Mutating a minibinder against the UPF0122 protein BN85306380

The target is the UPF0122 protein BN85306380, from Mycoplasmatota.

Target sequence: MDTLEKNQRLNALYSIYQDLLTEKQRLYFNAYYLDDYSLQEVATLFQVSRNAVFDQLKKTEEHLVKFEDVLKLNEQKEKRKAYLTSYFETKDTDYLIKLKEMDEI

Starting binder sequence: MSSPREFVRRSIRFLRRLRRRLARSGNPNAGAALRELAELLFEILFEEYEEASDESPEEFNELVNELYRRYFR

Folding the sequences together gives this model.
């Protein structure tokens, strides 16, 4: 997975799971991933070491991945979106049946 | 509000939304998923407590019990 794809995935997971992160983890994530501050700039902003920022961002990434491994909420979101898009593109009602089957299980 | 207490509050809010979604689905694996989530949240809560220089052990124990009651009734 390249860096752009990794960042896009982490942002998608963050949008779903951010309430399960600590305030520090959210603040560092916002500054680094959303506002494009460097690790050093985040460290300066929050008056901590660069290594402390890196360690917290690494922990945040690990937590987001673990939440998705357990809950699969992003996977379900993308699957629902794909079925709905395919329905509008094809008008094939099998995709509506697939969407209904996801809700039943 | 202390950082560990804020974390517990947000976690409980997320749990309420998740439970409503799972209840509608009738998913038989919902209990297992909630237990795994609870274990991860306890790990994060302990980590936050270790970083909080001013958090008392008594207050921390209250937060652990509050989170536990929401996941393990």
């Amino acid at each position: 997975m390249d860096t752009l794809e990794k960042n896009q995935r982490l942002n998608a997971l963050y949008s779903i799971y951010q309430d399960l992160l600590t305030e520090k983890q959210r603040l560092y994530f916002n500054a680094y991933y959303l506002d494009d501050y460097s690790l050093q700039e985040v460290a300066t902003l929050f008056q901590v070491s660069r290594n402390a920022v890196f360690d917290q961002l690494k922990k945040t990434e690990e937590h987001l991945v673990k939440f998705e491994d357990v809950l699969k909420l992003n996977e379900q979101k993308e699957k629902r979106k794909a079925y709905l898009t395919s329905y509008f593109e094809t008008k094939d009602t099998d995709y509506l049946i697939k969407l209904k089957e996801m809700d039943e299980i | 509000m202390s950082s560990p207490r804020e974390f517990v509050r947000r976690s409980i809010r997320f749990l309420r939304r998740l439970r409503r979604r799972l209840a509608r689905s009738g998913n038989p694996n919902a209990g297992a998923a909630l237990r795994e989530l609870a274990e991860l949240l306890f790990e994060i809560l302990f980590e936050e407590y270790e970083e909080a220089s001013d958090e008392s052990p008594e207050e921390f124990n209250e937060l652990v019990n509050e989170l536990y009651r929401r996941y393990f009734r």

All structures here are predicted, and every binding outcome is computed from them rather than measured.

Step 1 makes F7L in the starting binder, our first reference, and owing to this mutation the predicted complex weakens. Phe7, in the binder's first helix, lies against target Leu20 and Leu21, whereas the leucine variant cannot be docked reliably. Leucine is also hydrophobic, so the broad aromatic ring seems to matter. The reference is unchanged.

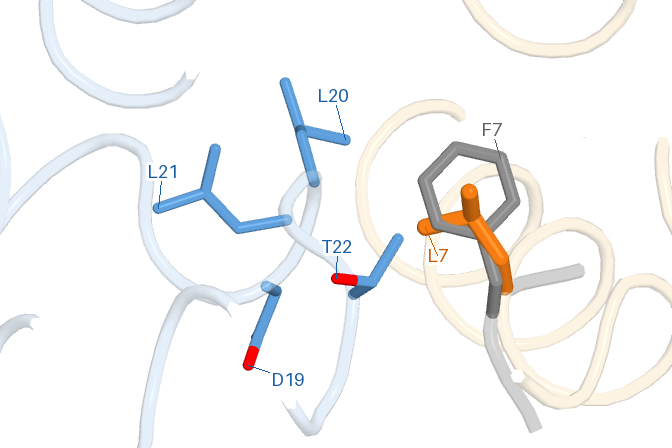
F7L, with the old side chain in gray, the new one in orange, and target Asp19, Leu20, Leu21 and Thr22 in blue. These views use one predicted model apiece and draw its polar contacts as dashes; the text follows the consensus of the predictions, so the two can differ.

When S25Q and R70E enter the binder in step 2, predicted affinity rises. At the end of the first helix, Ser25 grazes target Asp103, Glu104 and Ile105. The longer Gln25 trades Ile105 for light contact with target Gln76 and Arg80. Binder position 70, in the third helix, makes no lasting contact with either charge. Neither mutation can be credited alone, and both join the reference.

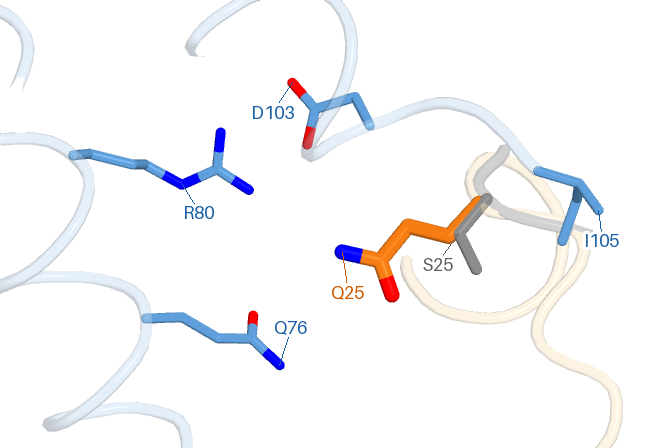
S25Q beside target Gln76, Arg80, Asp103 and Ile105.

According to the prediction, R24I with E48G in step 3 makes the binder worse at holding the target. Binder Arg24 only brushes target Asp103, and isoleucine brushes that residue and Glu104. In the second helix, Glu48 rests on target Thr22, a contact glycine loses. Glycine may also loosen the helix. Both mutations are dropped.

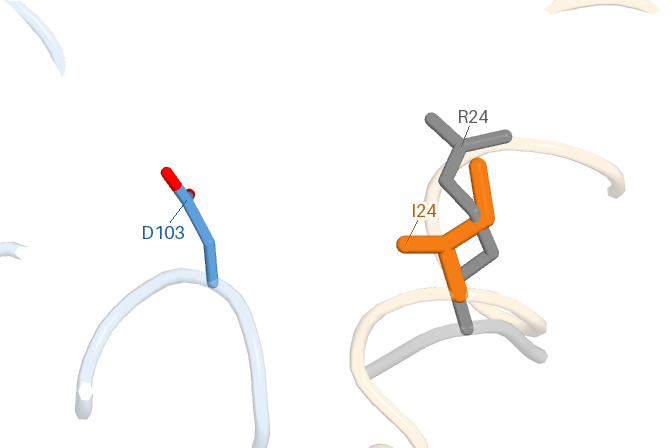
R24I near target Asp103.

Step 4 pairs R10Q with E48M, and the consequence is a large predicted loss in complex formation. Binder Arg10 lies against target Asp19 and Arg26 and forms a salt bridge with the aspartate, which neutral glutamine cannot do. Methionine replaces the glutamate on target Thr22. No credible binding arrangement emerges, and the reference stays.

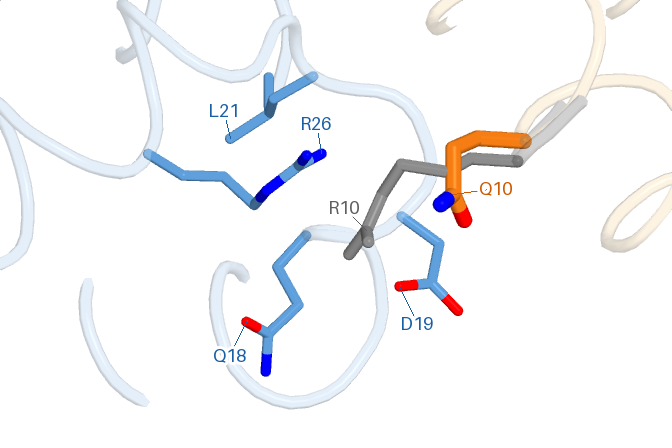
R10Q with target Gln18, Asp19, Leu21 and Arg26.

With S11F and I44F in step 5, predicted binding goes down sharply. Binder Ser11 sits at the edge of target Asp19 and Leu20, while Ile44 fits against target His63 and Phe67. The variant has no dependable placement, perhaps because one or both new rings crowd the interface. It is discarded.

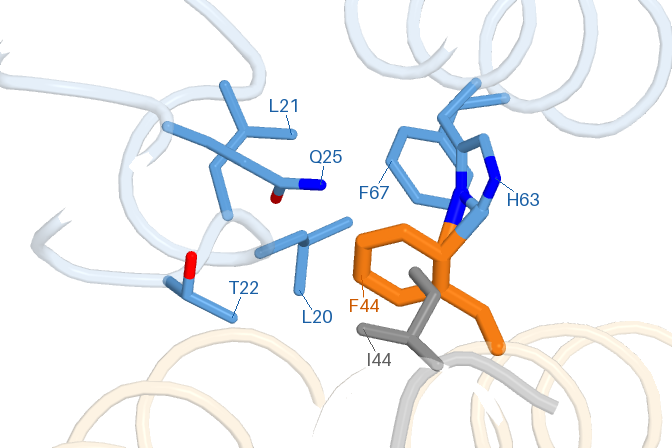
I44F among target Leu20, Leu21, Thr22, Gln25, His63 and Phe67.

Introducing R17H and E51M in step 6 decreases the computed affinity. Binder Arg17 forms a salt bridge with target Asp19, and Glu51 bridges to target Lys24 and Lys59 while hydrogen bonding to Gln56. Neither replacement keeps a stable contact. The lost charge pairing is a likely cause, and the reference is retained.

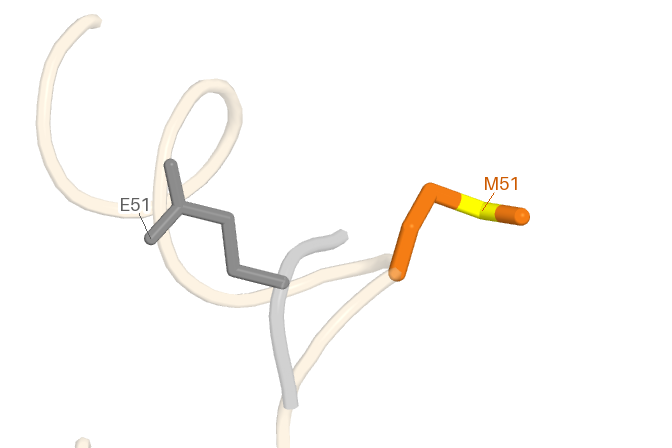
E51M, with the old binder laid onto the new pose and no target residue near enough to draw.

Owing to F14K and E36F in step 7, the modelled complex weakens greatly. Binder Phe14 nestles against target Tyr17, Leu20 and Leu71, a nonpolar patch where a charged lysine is probably costly. Glu36, in the second helix, rests on target Val70. The variant docks too uncertainly to show what its new ring does there, and it is set aside.

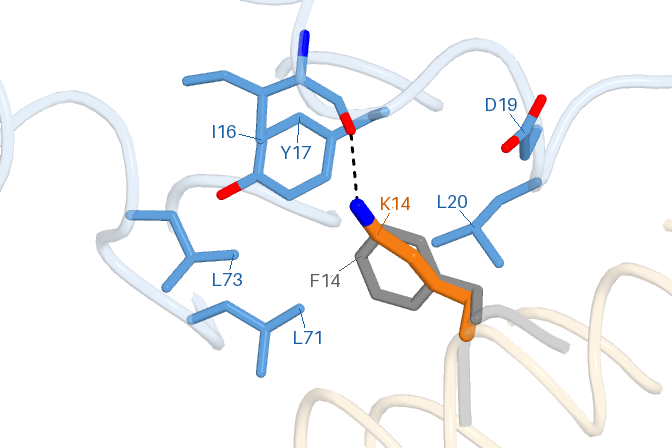
F14K with target Ile16, Tyr17, Asp19, Leu20, Leu71 and Leu73.

When step 8 puts F7N and F14W into the binder, predicted affinity falls steeply. Both original rings lie on target Leu20, with Phe7 also covering Leu21 and Thr22. Asparagine is small and polar, and tryptophan may be too large for the site of Phe14. No trustworthy complex is found, so the reference stands.

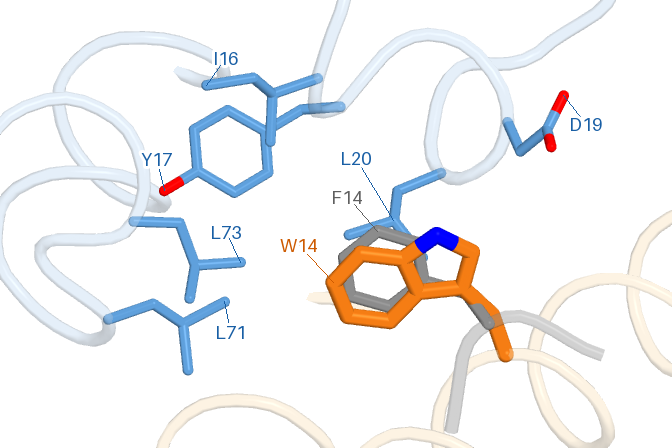
F14W with target Ile16, Tyr17, Asp19, Leu20, Leu71 and Leu73.

By the prediction, R21L with E51Y in step 9 leaves the binder less able to hold the target. Binder Arg21 lies along target Leu73 and hydrogen bonds to Gln76, though it sits near the like charge of Arg80. Leucine removes that repulsion but only skims target Leu73 and Asp103. Tyr51 loses the glutamate's polar contacts. Binder Glu48 takes over the bridge to target Lys59, apparently without making up the loss, and the pair is dropped.

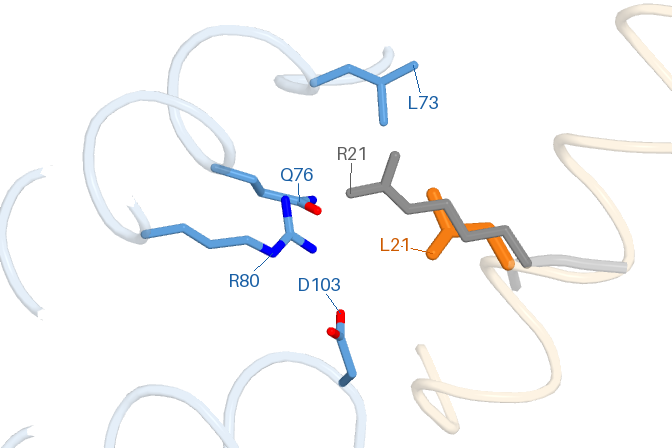
R21L near target Leu73, Gln76, Arg80 and Asp103.

Step 10 combines L18M with E48D, for a predicted loss in binding. Binder Met18 keeps leucine's contact with target Leu71 and adds Leu73, while Asp48 stays on target Thr22 and bridges to Lys59. Elsewhere, however, binder Phe7 leaves target Thr22, and Arg10 swaps its salt bridge to target Asp19 for backbone hydrogen bonds. These changes may outweigh the local gains. The reference stays.

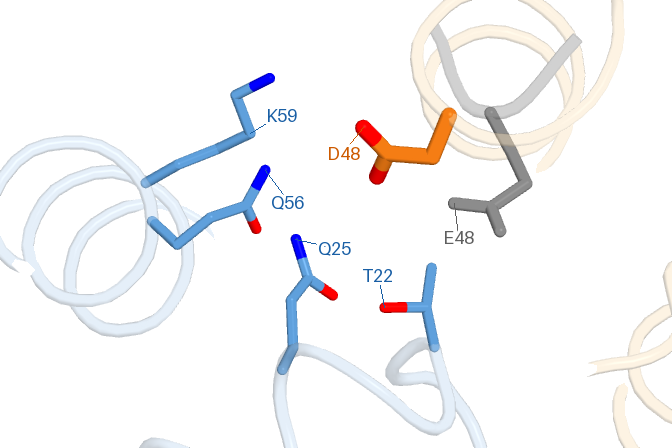
E48D with target Thr22, Gln25, Gln56 and Lys59.

For R10D and P28F in step 11, expected binding goes down a long way. Binder Asp10 gains a salt bridge to target Arg26 but places a negative charge against Asp19, the arginine's former partner. Loop position 28 has no lasting target contact before or after. Together with step 4, this suggests that pairing with target Asp19 is worth more than pairing with Arg26. Neither mutation is kept.

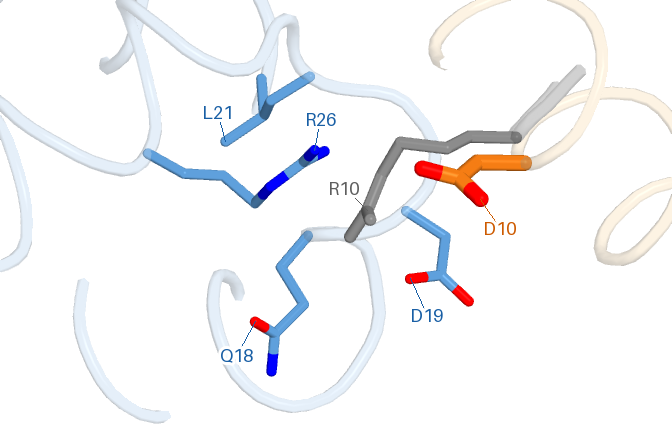
R10D with target Gln18, Asp19, Leu21 and Arg26.

Introducing F14L and R24N in step 12 greatly decreases predicted affinity. Binder Leu14 still touches target Leu20 and Leu71 but misses Tyr17, and Asn24 loses the faint contact with target Asp103. The binder shifts, taking Phe7 off target Leu21 and Thr22 and breaking the Arg10 salt bridge. Phenylalanine's size and shape at position 14 may set the alignment. The reference is unchanged.

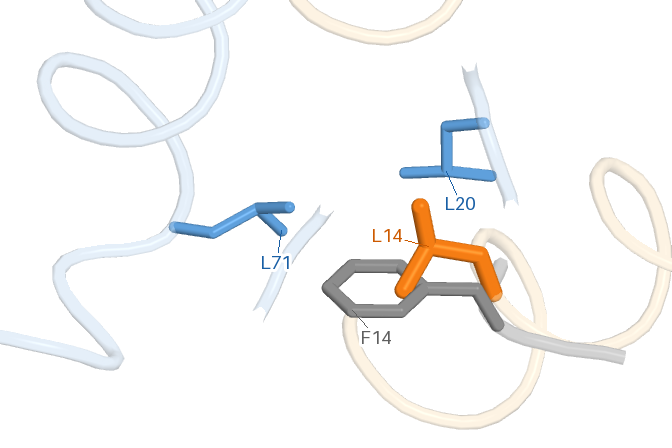
F14L near target Leu20 and Leu71, with the old binder laid onto the new pose.

Owing to L41N in step 13, the predicted complex strengthens greatly. Leu41, in the binder's second helix, presses on target Leu20, which asparagine only grazes. Binder Leu18 gains contact with target Leu73, while Glu51 loses its hydrogen bond to target Gln56. The contacts do not readily explain so large a gain, although a less hydrophobic, more compact side chain might let the helices settle differently. This variant becomes the reference.

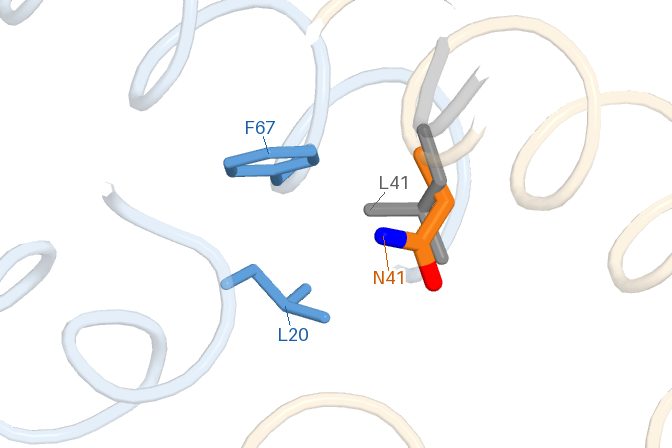
L41N beside target Leu20 and Phe67.

When F7M is made in step 14, computed affinity drops sharply. The binder's ring on target Leu20, Leu21 and Thr22 gives way to a flexible chain, and docking becomes unreliable. As in step 1, hydrophobicity alone appears insufficient here. Phe7 is retained.

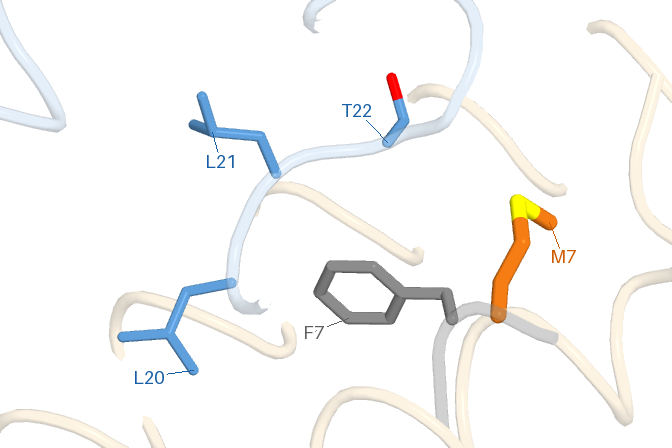
F7M with target Leu20, Leu21 and Thr22.

According to the prediction, F7H with L18H in step 15 weakens the binder's hold. Binder His7 makes only glancing contact with the residues phenylalanine covers, and His18 keeps target Leu73 but loses Leu71. The salt bridge from binder Glu6 to target Arg26 and the hydrogen bond from Arg21 to target Gln76 also disappear. Polar rings probably suit these nonpolar patches poorly, and both are dropped.

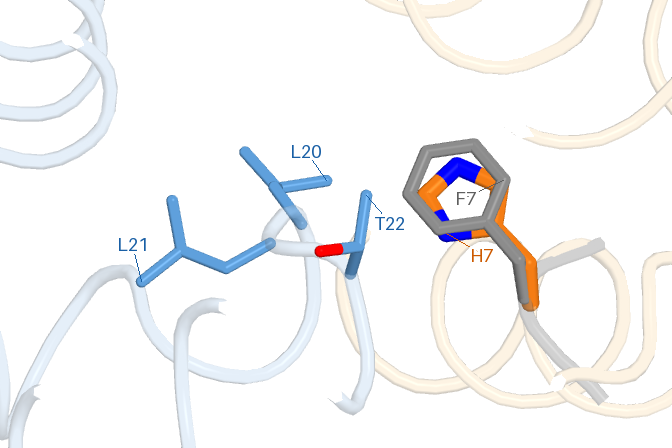
F7H with target Leu20, Leu21 and Thr22.

Step 16 pairs P4T with N29E, and the result is a predicted gain in complex formation. Binder position 4 lies early in the first helix and position 29 in the following loop. Neither holds a contact with the target before or after, so the contacts leave the gain unexplained. Both mutations join the reference.

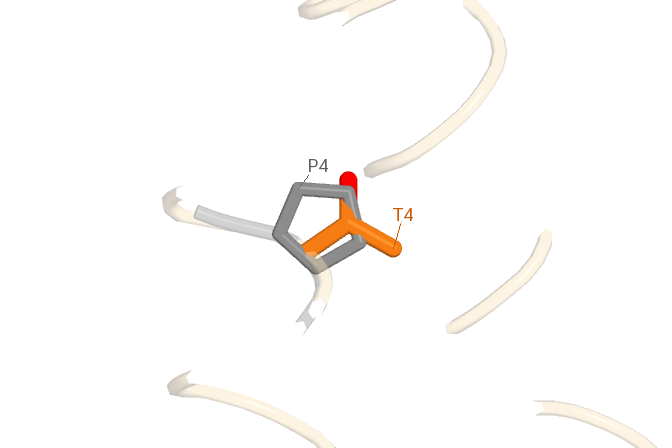
P4T, with no target residue near enough to draw.

This reference is the best design overall. It carries P4T, S25Q, N29E, L41N and R70E, has a confidently modelled interface, and is predicted to bind far better than the starting binder.

Final binder sequence: MSSTREFVRRSIRFLRRLRRRLARQGNPEAGAALRELAELNFEILFEEYEEASDESPEEFNELVNELYREYFR

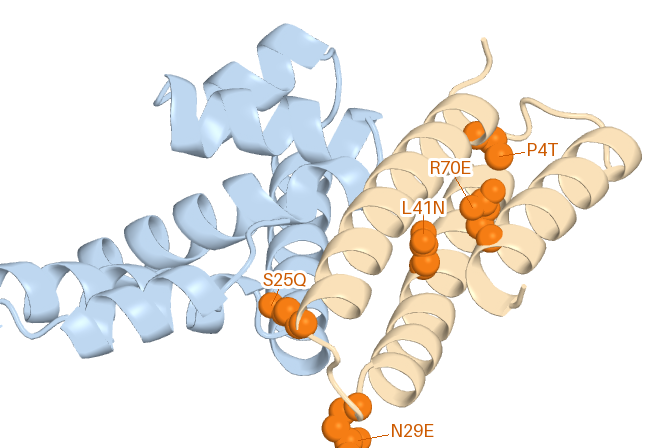
The whole final complex, with the target pale blue, the binder pale orange and the side chains that differ from the start as orange spheres.

The predictions favor a nonpolar center built on two binder phenylalanines: Phe7 on target Leu20, Leu21 and Thr22, and Phe14 on target Tyr17, Leu20 and Leu71. Every variant that replaces either fares worse, though only position 7 is tested alone. Binder Leu18 covers target Leu71 and Leu73, while Leu37, Leu40 and Ile44 surround target Phe67. Position 41 is the exception, preferring asparagine to leucine.

Around this center, the predictions favor complementary charges: binder Arg10, Arg13 and Arg17 for target Asp19, Glu6 for target Arg26, and Glu51 for target Lys24. Long polar side chains suit the edge, where binder Arg21 lies on target Leu73 and Gln25 hydrogen bonds to target Gln76 in the final model. Largely on the evidence of paired mutations, the changes to avoid are replacing either phenylalanine, neutralizing or reversing the charges at binder positions 10, 17 and 51, and adding bulky rings at positions 11 and 44.